Editing an antibody against a helix-turn-helix domain protein

A lone aspartate sits on a helix of the target, the only acidic residue in a site rich in lysine and arginine. The target is a helix-turn-helix domain protein from Planctomycetota, possibly one domain of it, and the binder is an antibody Fv. All structures and binding outcomes here are computed, and none has been checked by experiment.

Target sequence: MALQNNSNSNEKTWPARPKNFPDLMTPTEAAMFLRLDQTGHTPKSAKRTLNYWRDNGFLNATKYARRVWFLKQELEKFLHKKTES

Starting antibody: VH: EVQLQESGPSLVKPSQTLSLTCSVTGDSVTSGFRSWIRKFPGNKLEYMGYITSDGSTSYHPSLKSRISITRDTSKNQYYLQLNSVTTEDTATYYCARTGYDYWGQGTSVTVSS VL: DIVLTQSPATLSVTPGDSVSLSCRASQSVSDLLHWYQQKSHESPRLLIKYTDERASGIPSRFSGSGSGTDFTLSINSVETEDFGMYFCQQSDGDPYTFGGGTKLEIK

Structure prediction before any mutation:
Amino acid sequence: MALQNNSNSNEKTWPARPKNFPDLMTPTEAAMFLRLDQTGHTPKSAKRTLNYWRDNGFLNATKYARRVWFLKQELEKFLHKKTES
Amino acid sequence: EVQLQESGPSLVKPSQTLSLTCSVTGDSVTSGFRSWIRKFPGNKLEYMGYITSDGSTSYHPSLKSRISITRDTSKNQYYLQLNSVTTEDTATYYCARTGYDYWGQGTSVTVSS
Amino acid sequence: DIVLTQSPATLSVTPGDSVSLSCRASQSVSDLLHWYQQKSHESPRLLIKYTDERASGIPSRFSGSGSGTDFTLSINSVETEDFGMYFCQQSDGDPYTFGGGTKLEIK
């Protein structure tokens, strides 16, 4: 359902938060895992923030099956580095 | 502000090694990926390769046997070495950062006898 | 290698016109498609990254769109400083590749 409504996910409203986050996340899932949906971001501004972190080497993405994904392990490493900084 | 500056010879003889330096100021050379890109006569751009924050490298397959990208964190520099050059390596060489929002000014290299 | 085909090769326009530049990839590059401007004797300048994200300091008359294999750079109301070469670049496949460029010139 959320995958078929990309314009709403990217520009207006967030899809429902997953009850359990998978180990291999879409950019939208990764943004919600980091709670960007709860800090005033839109889906579009959250994508921009993820790209900022990727460009500066703070966060690694995974390119797989002709899509961009984020591993839960990489997101957890990212959050750990933000702790006590 | 972040600045990148290429330096090295402008003329290299065939079969020799081309060595270029990218000096980075305003940023750590280990921040992001650090790339080398060249522009041939005729406005063709080629991505030569990069070095990552942890020191891993990725090279264009056609250059893999003769290219090396390295860095020196104490000098905040990274380097291009291209072995066994031919006249086909004549180009303007650029260093650039990941996200490609920062480029050096470019250095023109001619390979000629 | 992923081939990026840019069209047209040359686009002649009058200042104030709006234009669209095309970049077609030989296989999907997801949204990992970026646009650069290069004027004579200058280094490339990043305009758009990740298909539609304007780089810092880029005027709003520049915008990007597309996905997968078909991408467009749009310039709304071309200004005299916009003339020059435009290149697309993908960062999905190894090696990263550039398109052959579109020259935007004054009519």

Numbering runs sequentially along each chain, without an antibody numbering scheme. Residues with no heavy-chain or light-chain label belong to the target. Each step edits the best design so far, called the reference.

At the start, the light chain makes the main contacts. Light-chain Asp31 forms a salt bridge with target Lys47, and light-chain Lys49 and Tyr50 engage the lone aspartate, Asp55. Light-chain Leu32 rests against Lys63 and Val68, on the target's strands.

Step 1 combines heavy-chain G32P with light-chain E53N and Y96V. In this variant, predicted recognition of the target is poorer than in the reference. Light-chain Glu53, in CDR-L2, lies against Arg48 and hydrogen-bonds to Asn51, while the other two positions only graze the target. Asparagine is shorter and uncharged, which may suit the arginine less well. The variant cannot be placed reliably on the target, so its contacts are unknown, and the reference stays.

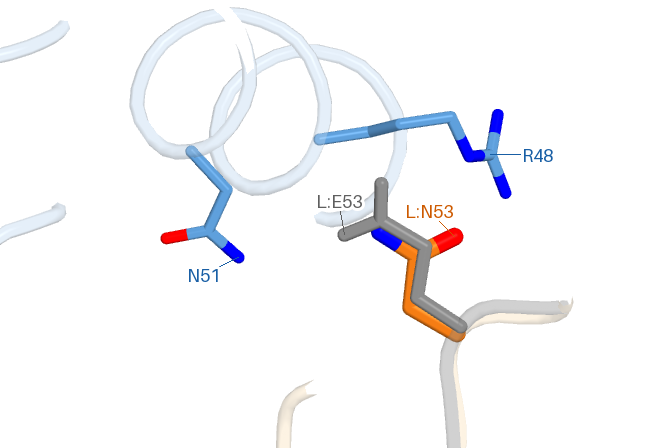
Light-chain E53N near Arg48 and Asn51, overlaid on the reference pose, with the old side chain gray, the new one orange and target residues blue. These views use one predicted model apiece and draw its polar contacts as dashes; the text counts only contacts that most of the models share.

Step 2 brings light-chain D31S and G93D, and predicted binding gets worse. Serine cannot reproduce the salt bridge from light-chain Asp31, in CDR-L1, to Lys47. Light-chain Gly93, in CDR-L3, has no stable contact to lose. The lost charge is a plausible cause, but the variant's position is uncertain and the edits cannot be separated.

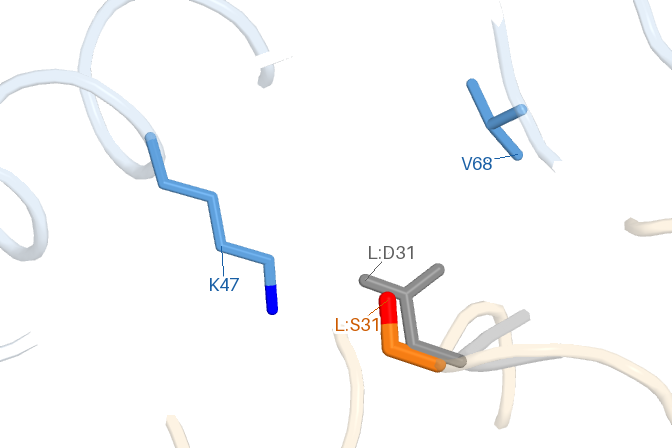
Light-chain D31S near Lys47 and Val68, overlaid on the reference pose.

Introduced together in step 3, light-chain D31N and D92T are a predicted setback for binding. Asparagine keeps roughly the shape of light-chain Asp31 but lacks its charge. Light-chain Asp92 bonds to Lys63 through its backbone, which a branched threonine might shift. No dependable model of the complex emerges to test either idea.

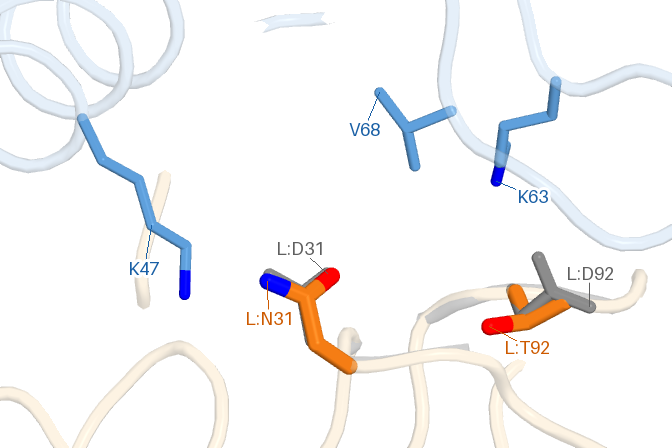
Light-chain D92T and D31N near Lys47, Lys63 and Val68, overlaid on the reference pose.

The step 4 variant, heavy-chain G32D with light-chain Y50M, is expected to bind less strongly. Light-chain Tyr50, in CDR-L2, lies against Asn51 and Asp55 and hydrogen-bonds to the latter, a bond methionine cannot donate. Heavy-chain Gly32, in CDR-H1, brushes Asp55, Asn56 and Gly57, so an aspartate there could meet a like charge. Both explanations are inferences, since the binding geometry is unresolved.

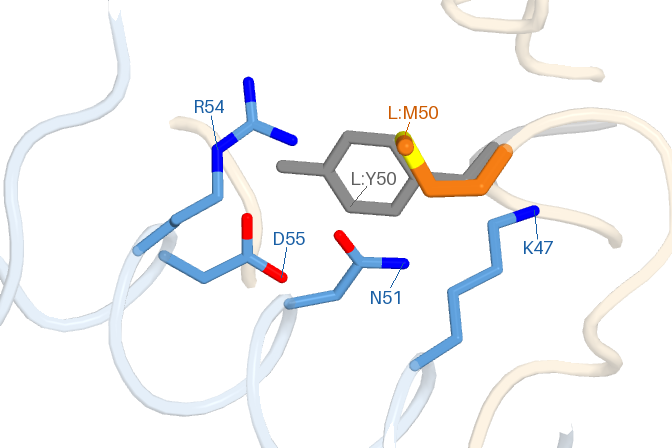
Light-chain Y50M near Lys47, Asn51, Arg54 and Asp55, overlaid on the reference pose.

Step 5 joins heavy-chain G99R to light-chain L32P and Y50M. Modelled recognition is poorer than in the reference. Heavy-chain Gly99, in CDR-H3, just reaches Asp55, and an arginine could pair with that acid only if there is room. Meanwhile the tyrosine's hydroxyl is gone again, and proline replaces the leucine that covers Lys63 and Val68. The model settles on no clear arrangement.

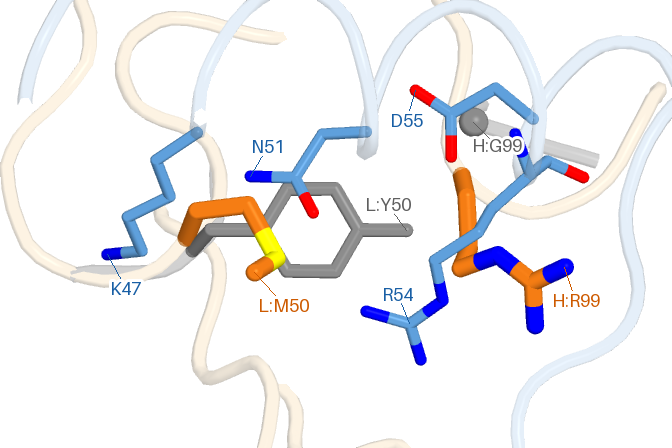
Light-chain Y50M and heavy-chain G99R near Asn51, Arg54 and Asp55, overlaid on the reference pose.

When it comes to step 6, heavy-chain G99R with light-chain S28P and E53S, computed binding gets worse. Light-chain Ser28 has only a glancing contact with Arg66, but light-chain Glu53 again gives up its charge beside Arg48. The new arginine may also be crowded or repelled by target Arg54. With no trustworthy placement, the cause stays open, and the starting design remains the reference.

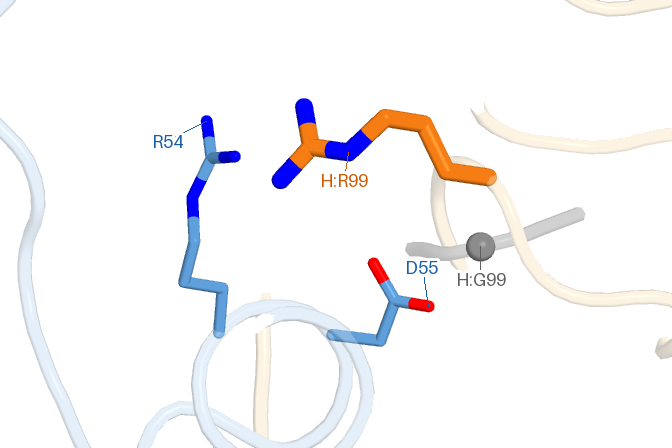
Heavy-chain G99R near Arg54 and Asp55, overlaid on the reference pose.

Introduced in step 7, light-chain Q27W, L32Y and D92G are a large predicted improvement for binding. Light-chain Gln27, in CDR-L1, has no lasting contact, whereas tryptophan lies against Arg66, a natural partner for a broad aromatic ring. Light-chain Tyr32 keeps the leucine's contact with Val68 and trades Lys63 for Lys47, adding a hydrogen bond there. Light-chain Gly92 loses the backbone bond to Lys63 and lightly touches that residue, Arg66, Arg67 and Val68.

Hydrogen bonds also appear in CDR-H2: heavy-chain Tyr50 to Lys63, heavy-chain Ser53 to the Gly57 backbone, and heavy-chain Asp54 to Asn60. This suggests that the whole antibody settles differently, though no single edit can take the credit. All three are carried into the new reference.

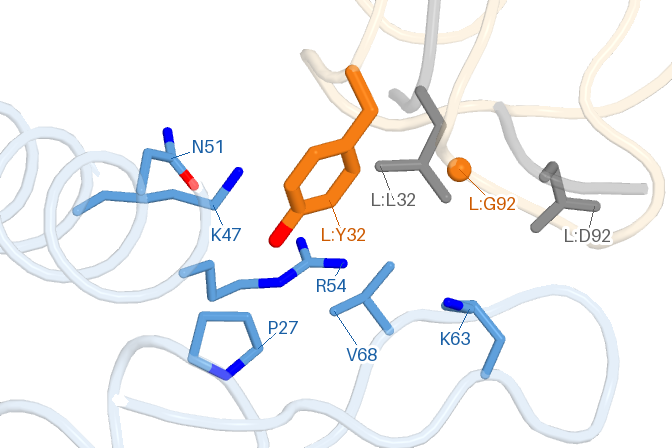
Light-chain L32Y and D92G near Pro27, Lys47, Asn51, Arg54, Lys63 and Val68.

The step 8 variant, heavy-chain F33Y with light-chain W27Q and D31Y, is predicted to bind far less strongly. It removes both the tryptophan on Arg66 and the acid paired with Lys47. Heavy-chain Phe33 only skims Arg54, Asp55 and Lys63. The light-chain losses seem the likelier cause, but the new contacts cannot be established, and the reference holds.

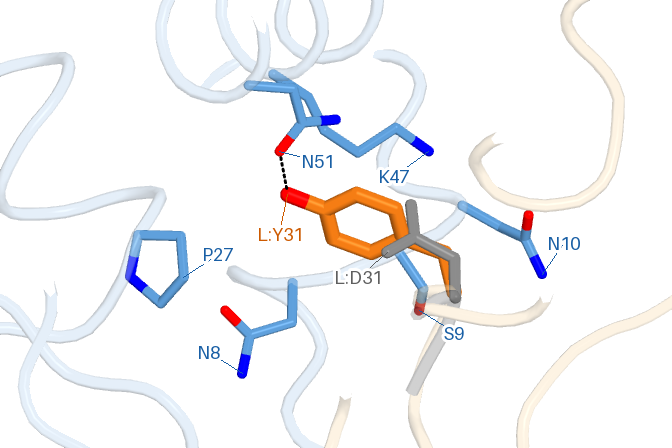
Light-chain D31Y near Asn8, Ser9, Asn10, Pro27, Lys47 and Asn51.

In the step 9 variant, heavy-chain S53N with light-chain Y32F and D94N, modelled recognition is much poorer. Heavy-chain Ser53 fits against Gly57 and bonds to its backbone, where asparagine would need more space. Phenylalanine lacks the hydroxyl of light-chain Tyr32, which hydrogen-bonds to Lys47, and light-chain Asp94 loses its charge beside Lys63. Any of these could matter, as the variant finds no reliable orientation.

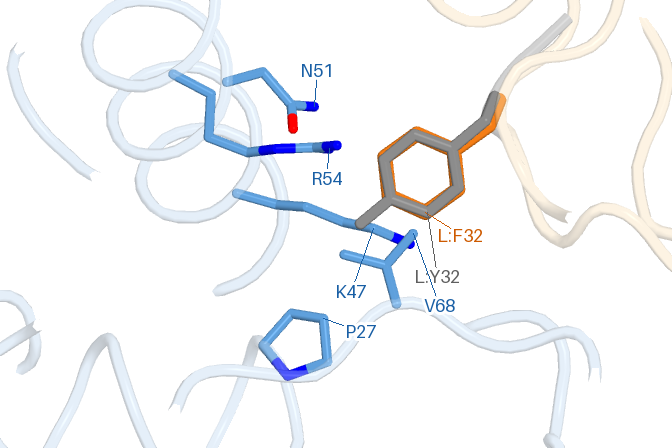
Light-chain Y32F near Pro27, Lys47, Asn51, Arg54 and Val68.

Step 10 makes light-chain G93D alone, and predicted binding gets better. The glycine has no stable contact, while the aspartate sits against Arg66, where a negative charge should be welcome. This gain belongs to one edit, which is carried forward. The same edit was part of the unfavorable step 2, so either its partner there or the earlier background probably masked its value.

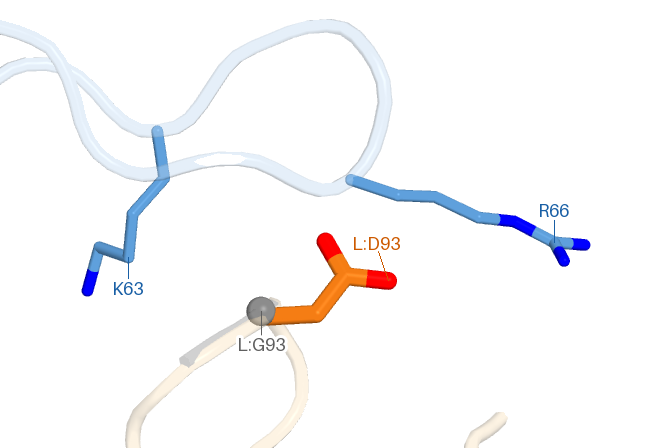
Light-chain G93D near Lys63 and Arg66.

Introduced in step 11, heavy-chain D54S and Y100E with light-chain Y32F are a large computed setback. Heavy-chain Ser54 loses the aspartate's bond to Asn60. Heavy-chain Tyr100, in CDR-H3, both leans on Asn56 and hydrogen-bonds to it, whereas glutamate hardly reaches it. Light-chain Phe32 keeps Val68 but loses the tyrosine's contact with Lys47. Contacts thin out at every edited position, so the blame cannot be assigned.

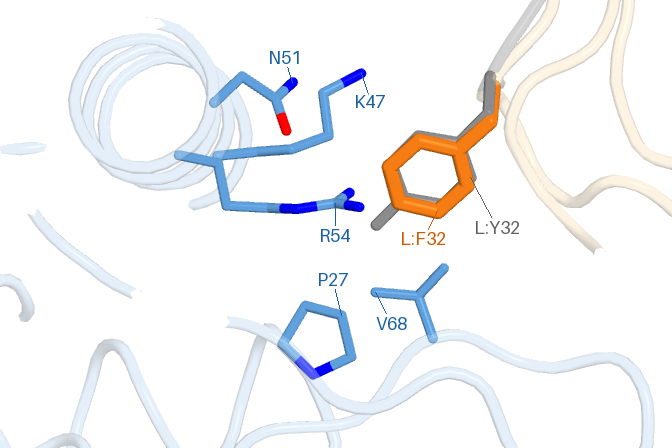
Light-chain Y32F near Pro27, Lys47, Asn51, Arg54 and Val68.

The step 12 variant, light-chain Y32F and D52E, is expected to bind much less strongly. The phenylalanine again touches Val68 without Lys47. Light-chain Asp52, in CDR-L2, forms salt bridges with both Lys44 and Arg48, but glutamate keeps only Lys44. The charge is unchanged, so the extra carbon may carry it out of position between the two basic side chains.

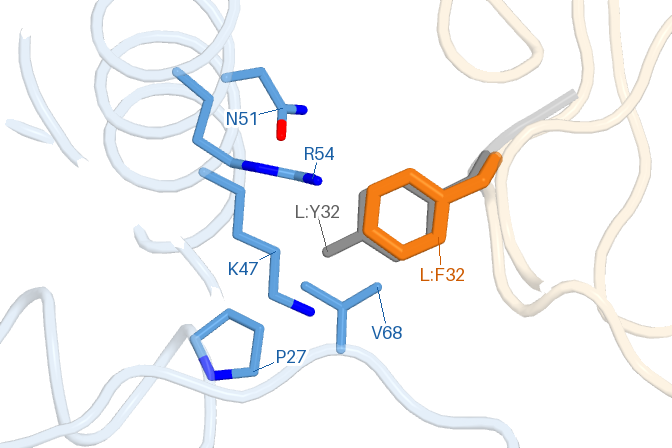
Light-chain Y32F with target Pro27, Lys47, Asn51, Arg54 and Val68.

In the step 13 variant, heavy-chain G32H with light-chain S30N and D31R, predicted recognition is far poorer. Arginine puts a positive charge where light-chain Asp31 pairs with Lys47, which light-chain Ser30 also grazes. Histidine adds bulk near Asp55, Asn56 and Gly57. Repulsion and crowding are both plausible, though the modelled complex is too uncertain to show either.

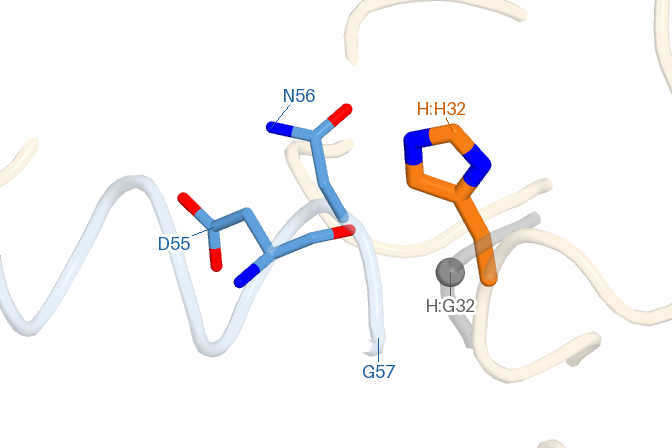
Heavy-chain G32H near Asp55, Asn56 and Gly57, overlaid on the reference pose.

When it comes to step 14, heavy-chain R97Q with light-chain Y32F, computed binding gets much worse. Heavy-chain Arg97, in CDR-H3, hydrogen-bonds to Asn56 and the Asp55 backbone at the end of a helix, and the shorter, neutral glutamine may not reach both. The variant has no well-defined placement. Y32F has now accompanied four large predicted losses, which casts suspicion on it, although it never appears alone.

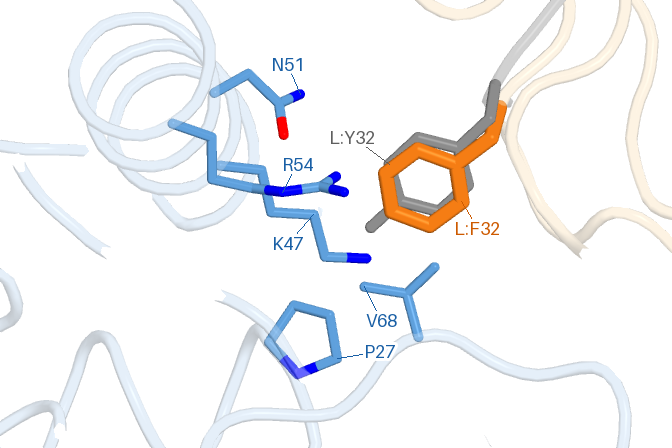
Light-chain Y32F beside target Pro27, Lys47, Asn51, Arg54 and Val68.

Introduced in step 15, light-chain Y50H, S91E and Y96E are a predicted setback. Locally, the chemistry looks reasonable. The histidine keeps the tyrosine's contacts with Asn51 and Asp55. In CDR-L3, light-chain Glu91 gains a backbone bond to Lys63, which the serine only brushed, and light-chain Glu96 replaces the tyrosine's packing and hydrogen bond to Lys63 with a salt bridge. Light-chain Tyr32 also regains its bond to Lys47.

However, heavy-chain Tyr50 loses its bond to Lys63, heavy-chain Asp54 to Asn60, and heavy-chain Arg97 to Asn56. The light-chain gains may come at the heavy chain's expense, and the step 10 design remains the reference.

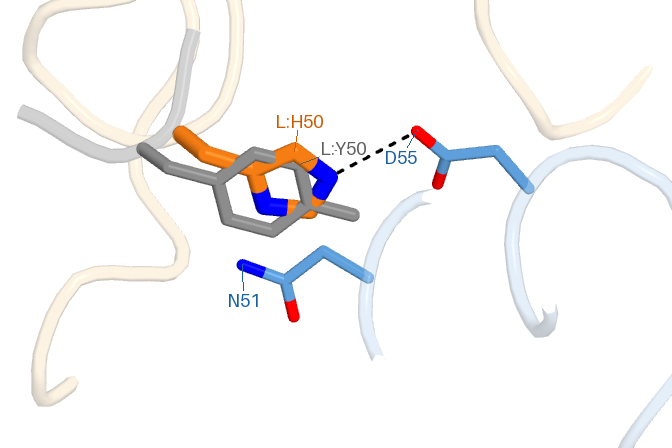
Light-chain Y50H near Asn51 and Asp55.

The step 16 variant, heavy-chain D54S and T98Q, is predicted to bind more strongly. The serine again gives up the bond to Asn60. Heavy-chain Thr98, in CDR-H3, has no persistent contact, but the longer glutamine reaches Asp55 and hydrogen-bonds to it. That bond is a plausible source of the gain, though the edits are not separated. The result also suggests that D54S was not the main problem in step 11. Both edits are kept.

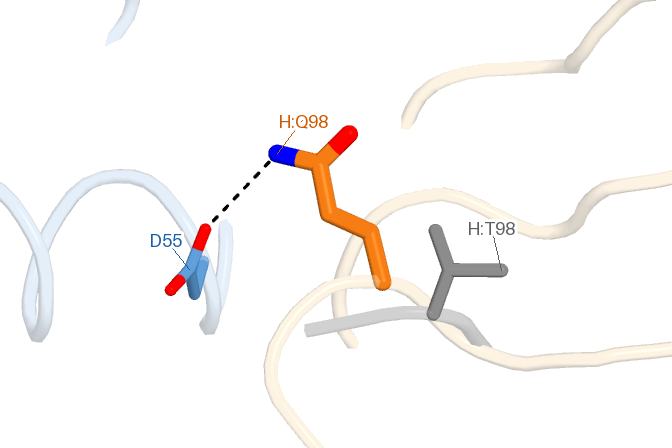
Heavy-chain T98Q near Asp55.

This variant is the best design overall, with a confidently modelled interface and far better predicted binding than the start. It carries heavy-chain D54S and T98Q and light-chain Q27W, L32Y, D92G and G93D.

Final antibody: VH: EVQLQESGPSLVKPSQTLSLTCSVTGDSVTSGFRSWIRKFPGNKLEYMGYITSSGSTSYHPSLKSRISITRDTSKNQYYLQLNSVTTEDTATYYCARQGYDYWGQGTSVTVSS VL: DIVLTQSPATLSVTPGDSVSLSCRASWSVSDYLHWYQQKSHESPRLLIKYTDERASGIPSRFSGSGSGTDFTLSINSVETEDFGMYFCQQSGDDPYTFGGGTKLEIK

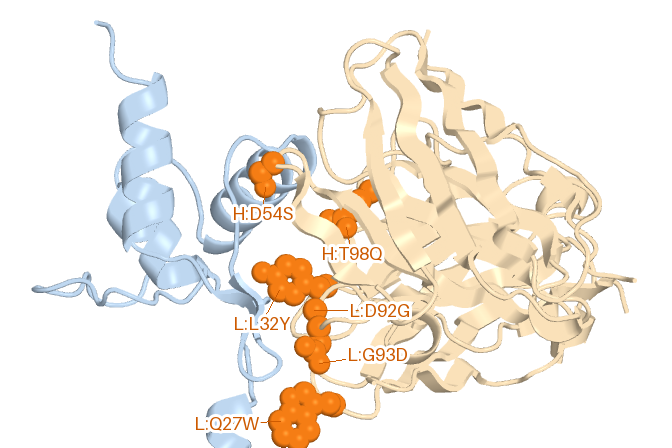
The final complex, with the target pale blue, the binder pale orange and the side chains that differ from the start as orange spheres.

For this target, the predictions favor acids matched to its basic residues. In the final model, light-chain Asp31 pairs with Lys47, light-chain Asp52 with Lys44 and Arg48, light-chain Glu53 with Arg48, light-chain Asp93 with Arg66, and light-chain Asp94 with Lys63. They also favor aromatic side chains: light-chain Trp27 on Arg66, light-chain Tyr32 on Val68, and light-chain Tyr96 and heavy-chain Tyr50 hydrogen-bonding to Lys63. Around Asp55 and Asn56 they favor hydrogen-bond donors, supplied by light-chain Tyr50 and heavy-chain Arg97, Gln98 and Tyr100.

The predictions discourage removing the charge at light-chain 31 or 53, lengthening the acid at light-chain 52, dropping the hydroxyl at light-chain 32, enlarging the glycines at heavy-chain 32 and 99, and crowding more acids around Lys63. Each of these cautions comes from combined edits, so it is less certain than the predicted benefit of light-chain Asp93 beside Arg66.